Shaping a minibinder against a Bifidobacterium tail assembly chaperone

A tryptophan stands out on one helix of the target, a tail assembly chaperone from Bifidobacterium, at a site that mixes hydrophobic side chains with acidic ones. Nothing here is measured at the bench: the structures and every effect on binding are a model's predictions.

Target sequence: MSDTINLTPTPRTPDADQRPIRIQYGDVKMDLPRLDDSTQLPIELIIAGMGAASQGWDNLDNEQKMAFMATILAFLTKQYPKFARELDRKSGDKVRDLGLIFDAWATATTELDPKA

Starting binder, 94 residues: GRELRREEREIRREIRRLDERIERFIERKLEGEPEGGEERARDRHRYFMLNLWAYVYLDMVREILAQPDPDIEEARELLRRAREHIERLERAVN

The binder meets the target mainly through its second helix, with its third helix lying near the target's C-terminal end. Each variant makes one mutation in the running best, initially the starting design, and is compared with it. All mutations are in the binder.

1. Can you tell whether H85→N improves or worsens binding? It is predicted to worsen it greatly, so the starting design stays. The histidine, on binder helix 3, rests against target D103. With the smaller asparagine, the binder cannot be placed reliably, so no new contacts are available to explain the loss.

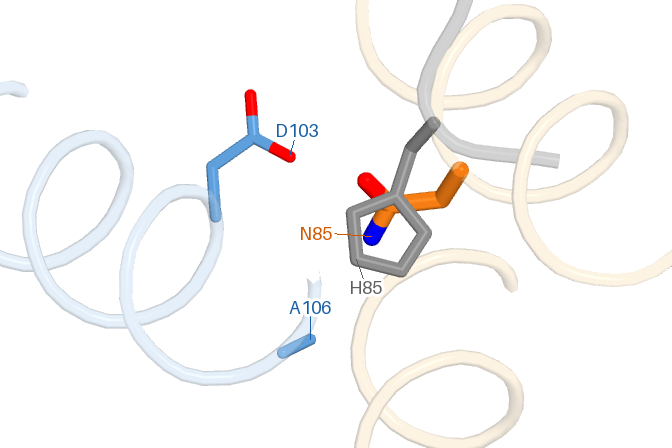
H85→N, laid onto the earlier design's pose, with the old side chain gray, the new one orange and target D103 and A106 blue. In every panel, a dashed line is a polar contact in that particular model; the discussion ignores those that don't recur across predictions.

2. Does F48→V favor or disfavor binding? It strongly disfavors predicted binding and is dropped. On binder helix 2, the phenylalanine nestles among target A52, A53, W57 and F68. The variant has no dependable modelled arrangement, but a short, branched valine probably cannot span this hydrophobic patch.

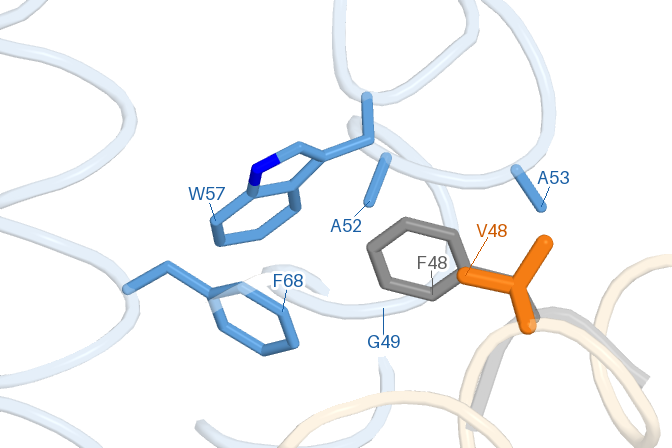
F48→V among target G49, A52, A53, W57 and F68.

3. If we introduce W53→V, should we expect the binder to improve? No, expect no meaningful change, and the running best stands. The tryptophan on helix 2 touches target M69, L98, G99 and F102, whereas valine meets F102, D103 and A106. Binder Y57 also reaches target D103, so the new contacts may offset the lost ones.

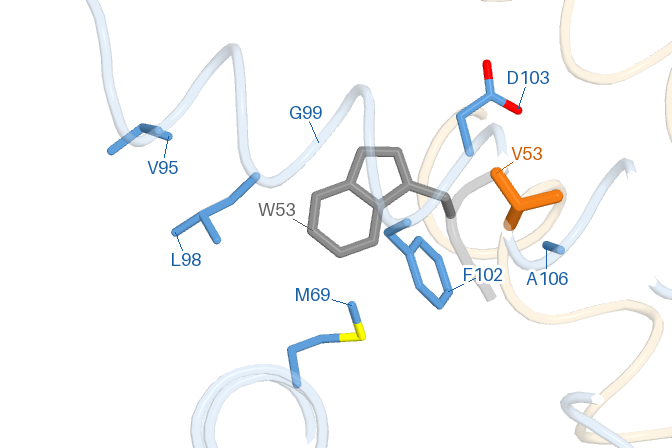
W53→V with target M69, L98, G99, F102, D103 and A106.

4. Would H45→F disrupt binding? No, it enhances predicted binding, and this variant becomes the running best. The histidine on helix 2 lies against target G49 and M50. Phenylalanine keeps those neighbors and adds target D36, S38, L41 and I46, suggesting that a nonpolar ring suits this largely hydrophobic surface. Elsewhere, binder R12 and R16 gain salt bridges to target D58, while binder R44 leaves target A53.

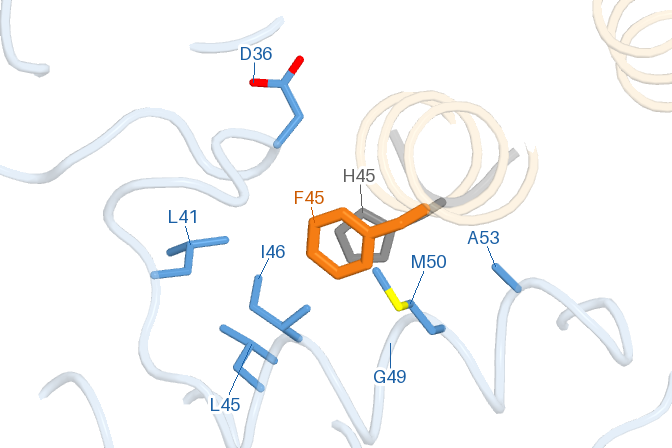
H45→F with target D36, L41, I46, G49 and M50.

5. Does F48→H leave affinity intact? No, predicted affinity drops sharply, and phenylalanine stays. The variant yields no trustworthy placement. Histidine keeps a ring at this helix 2 position, but a smaller, polar one, which is probably a poor partner for target A52, A53, W57 and F68.

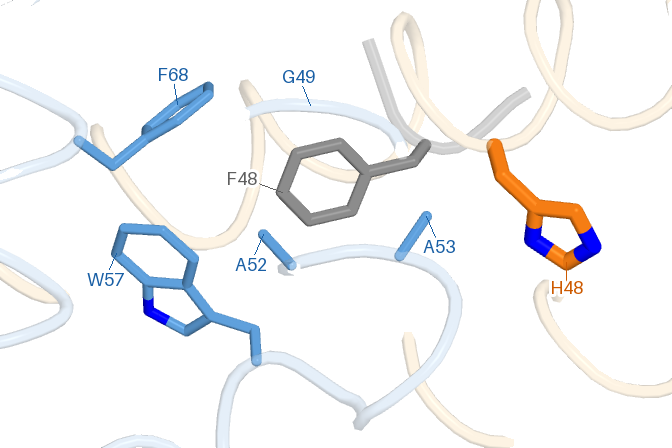
F48→H beside target A52, A53, W57 and F68.

6. With a budget only for variants that improve binding, does A92→R qualify? It qualifies: computed binding goes up, and the mutation is carried forward. The alanine near the end of helix 3 sits against target D113, while arginine only grazes target T110 and L112. Binder R44 regains target A53 and binder L52 reaches target F102, but the R12 and R16 salt bridges to target D58 disappear. These mixed changes do not clearly explain the gain.

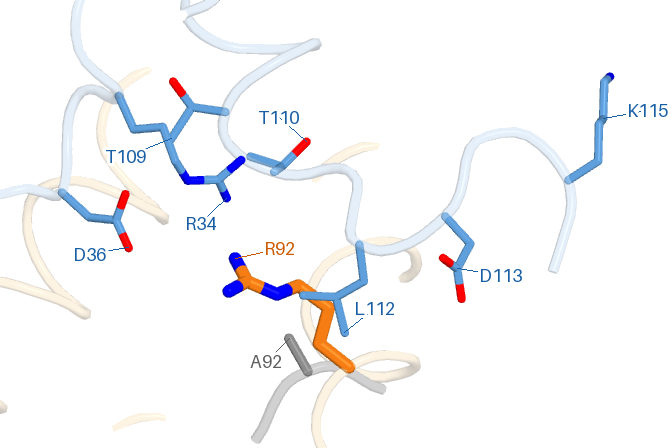
A92→R near target T110, L112 and D113.

7. Can you tell whether W53→L improves or worsens binding? It improves predicted binding and joins the running best. By now this helix 2 tryptophan lies against target F102, D103 and A106, with a hydrogen bond to D103. Leucine gives up that bond but keeps the same neighbors, and binder D59 gains contact with target W57. A medium-sized hydrophobic side chain may fit this spot more comfortably than the bulky indole.

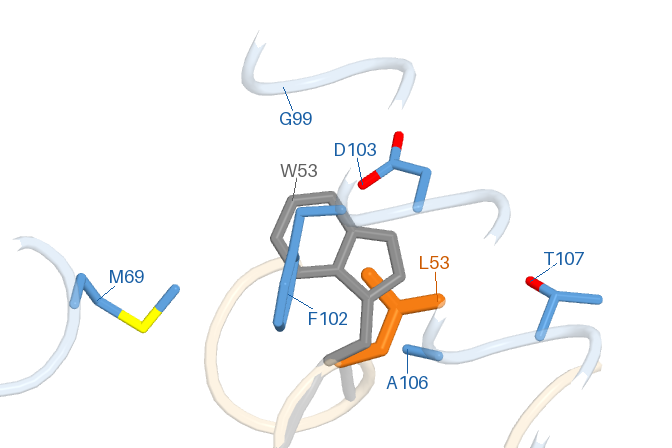
W53→L with target F102, D103 and A106.

8. Does Y55→H favor or disfavor binding? It does neither in the prediction, so tyrosine remains. Either ring on helix 2 leans on target W57, which may be why the swap is tolerated even though binder V56 and D59 lose their packing against that tryptophan.

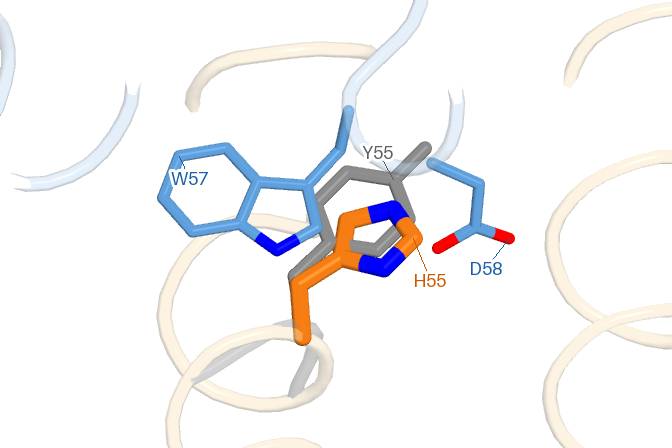
Y55→H beside target W57 and D58.

9. If we introduce D19→H, should we expect an improvement? No, expect about the same binding, and the mutation is not kept. The aspartate on helix 1 sits near target D58, another negative charge. Histidine replaces that pairing with a direct contact, and binder R62 forms a salt bridge to D58. This looks helpful, but the repulsion may be minor, or the loss of contact between binder V56 and target W57 may cancel the benefit.

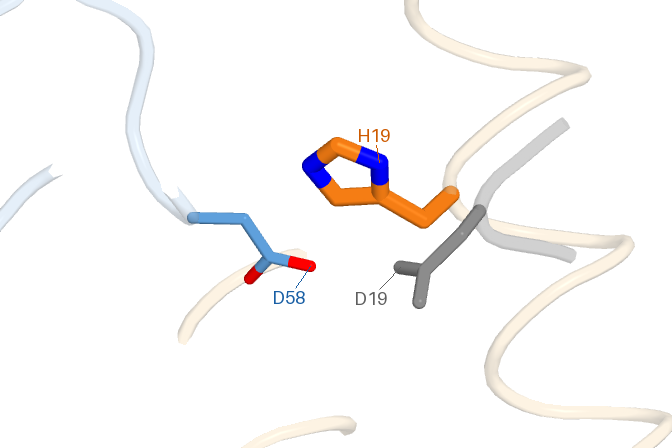
D19→H next to target D58.

10. Would F48→M disrupt binding? No, modelled binding looks undisturbed, and the running best keeps phenylalanine. From helix 2, methionine still reaches target A52, A53 and F68, trading target W57 for G49. Its long, flexible, nonpolar chain seems to fill the space adequately, which suggests that an aromatic ring is not essential here.

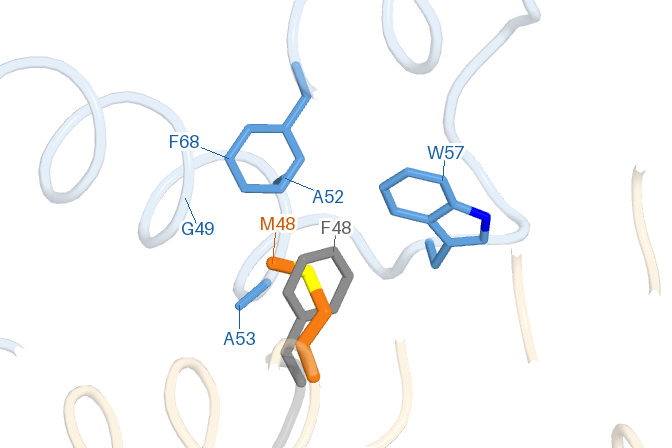
F48→M among target G49, A52, A53, W57 and F68.

11. Does F48→N leave affinity intact? No, predicted affinity falls steeply, and the variant is set aside. Asparagine holds on to target A53 but loses A52, W57 and F68. Along helix 2, binder F45, L52 and V56 also part from target S38, M69 and W57, respectively. Together with the valine, histidine and methionine variants, this implies that position 48 needs both reach and hydrophobicity.

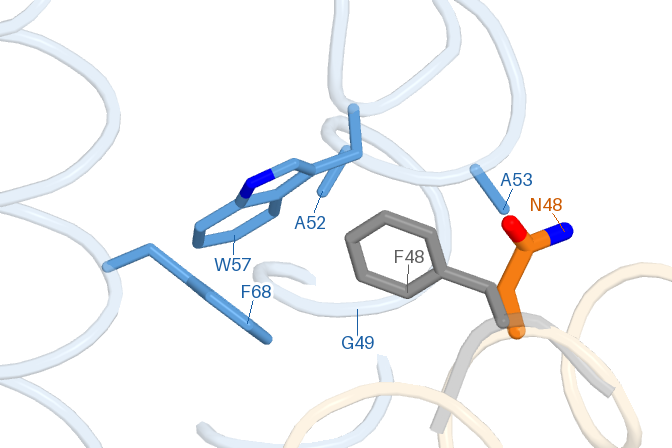
F48→N with target A52, A53, W57 and F68.

12. If we can afford only variants that improve binding, does L50→N qualify? It does not: predicted binding goes far down, so leucine stays. In the running best, this helix 2 residue touches target D36, and the variant has no reliable bound structure. That modest contact hardly explains so large a loss, although asparagine is more polar and a poorer helix former than leucine.

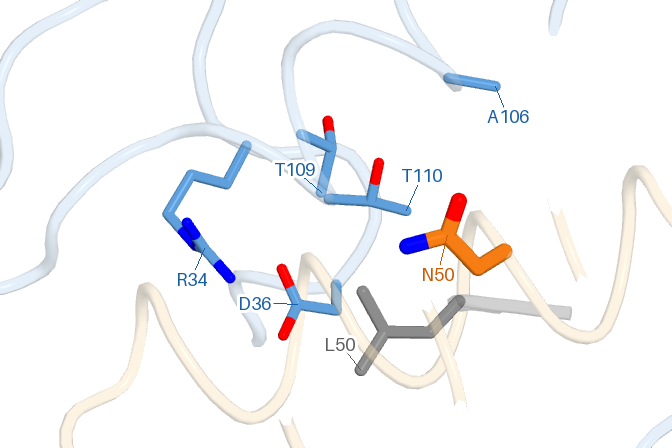
L50→N, laid onto the earlier design's pose, near target D36, A106, T109 and T110.

13. Can you tell whether L53→G improves or worsens binding? It worsens computed binding, and leucine is retained. Leucine sits against target F102, D103 and A106, whereas glycine merely brushes G99, F102 and D103. Binder L52 also loses target W57 and M69, though binder L50 picks up target A106 and T109. Removing the side chain probably leaves a gap and may loosen helix 2.

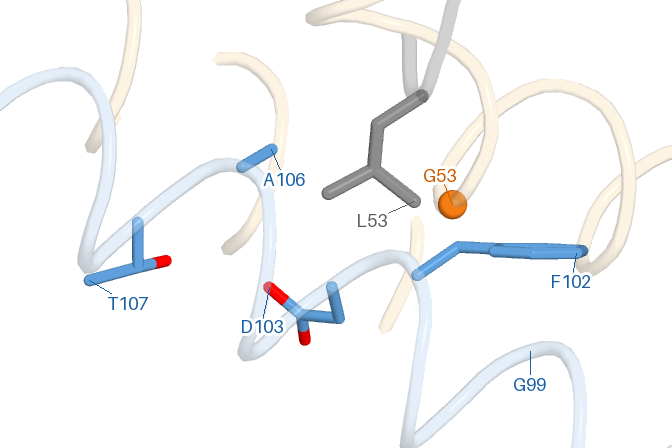
L53→G with target G99, F102, D103 and A106.

14. Does R46→K favor or disfavor binding? It is predicted to do neither, so arginine stays. On helix 2, arginine forms a salt bridge with target D36 but also lies near the positive target R34. Lysine still touches D36, with neither the bridge nor the close like charge, so a lost attraction and a lost repulsion may balance.

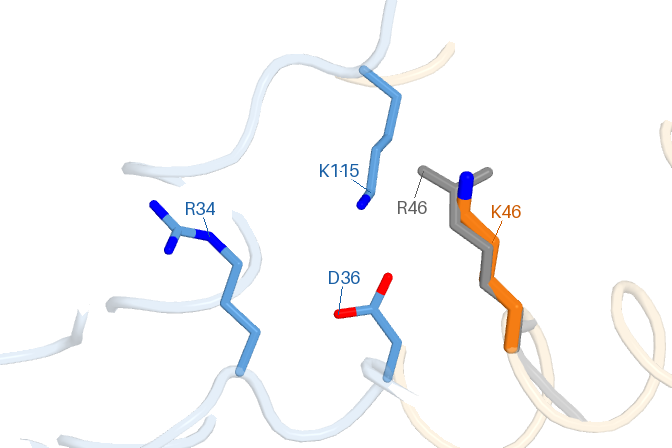
R46→K near target R34, D36 and K115.

15. If we introduce L50→Y, should we expect the binder to improve? No, expect a decline, and the running best is unchanged. Where leucine touches target D36, tyrosine hydrogen-bonds to target R34 and D113 and lies against T109 and T110. However, binder F45 loses target S38, and binder H85 loses target T110. The larger, polar-tipped side chain on helix 2 may shift the interface at a cost that its new bonds do not repay.

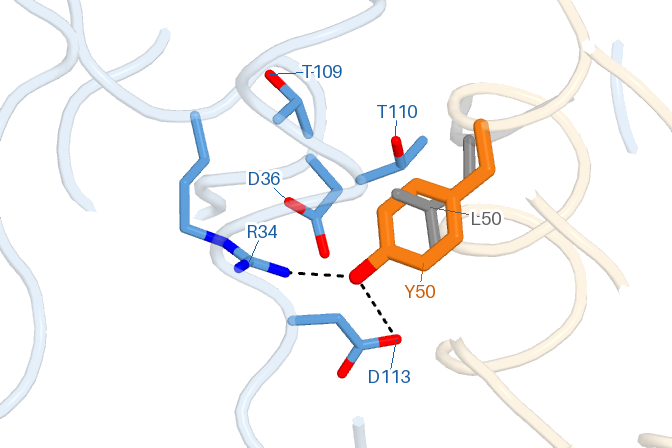
L50→Y with target R34, D36, T109, T110 and D113.

16. Would Y57→W disrupt binding? No, predicted binding looks undisturbed, and tyrosine is kept. The binder's tyrosine, on helix 2, rests on target D103 and hydrogen-bonds to it, while the new tryptophan makes only glancing contact. That bond therefore seems to contribute little.

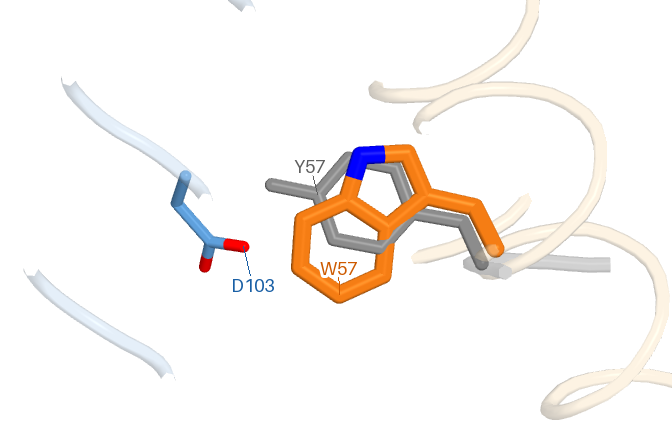
Binder Y57→W beside target D103.

The best design overall is variant 7, which carries H45→F, W53→L and A92→R. It is predicted to bind far better than the start, and its interface is modelled with confidence.

Final sequence: GRELRREEREIRREIRRLDERIERFIERKLEGEPEGGEERARDRFRYFMLNLLAYVYLDMVREILAQPDPDIEEARELLRRAREHIERLERRVN

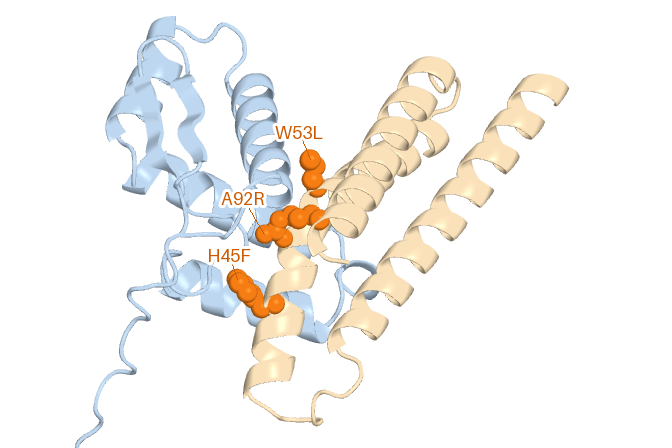
The final complex, with the target pale blue, the binder pale orange and the side chains that differ from the start as orange spheres.

The predictions favor a hydrophobic face along binder helix 2. Position 48 wants a large nonpolar side chain, phenylalanine or methionine, against target A52, A53 and F68. Position 45 does better with phenylalanine than histidine beside target I46, G49 and M50. Position 53 does best with leucine against target F102, D103 and A106, and position 50 also prefers leucine. On helix 3, histidine is favored over asparagine at 85 and arginine over alanine at 92, for less certain reasons.

The predictions argue against short or polar side chains at binder position 48, asparagine or tyrosine at 50, and glycine at 53. The mutations tried at 19, 46, 55 and 57 make little difference, so this target appears to reward well-fitted hydrophobic packing more than extra hydrogen bonds or salt bridges.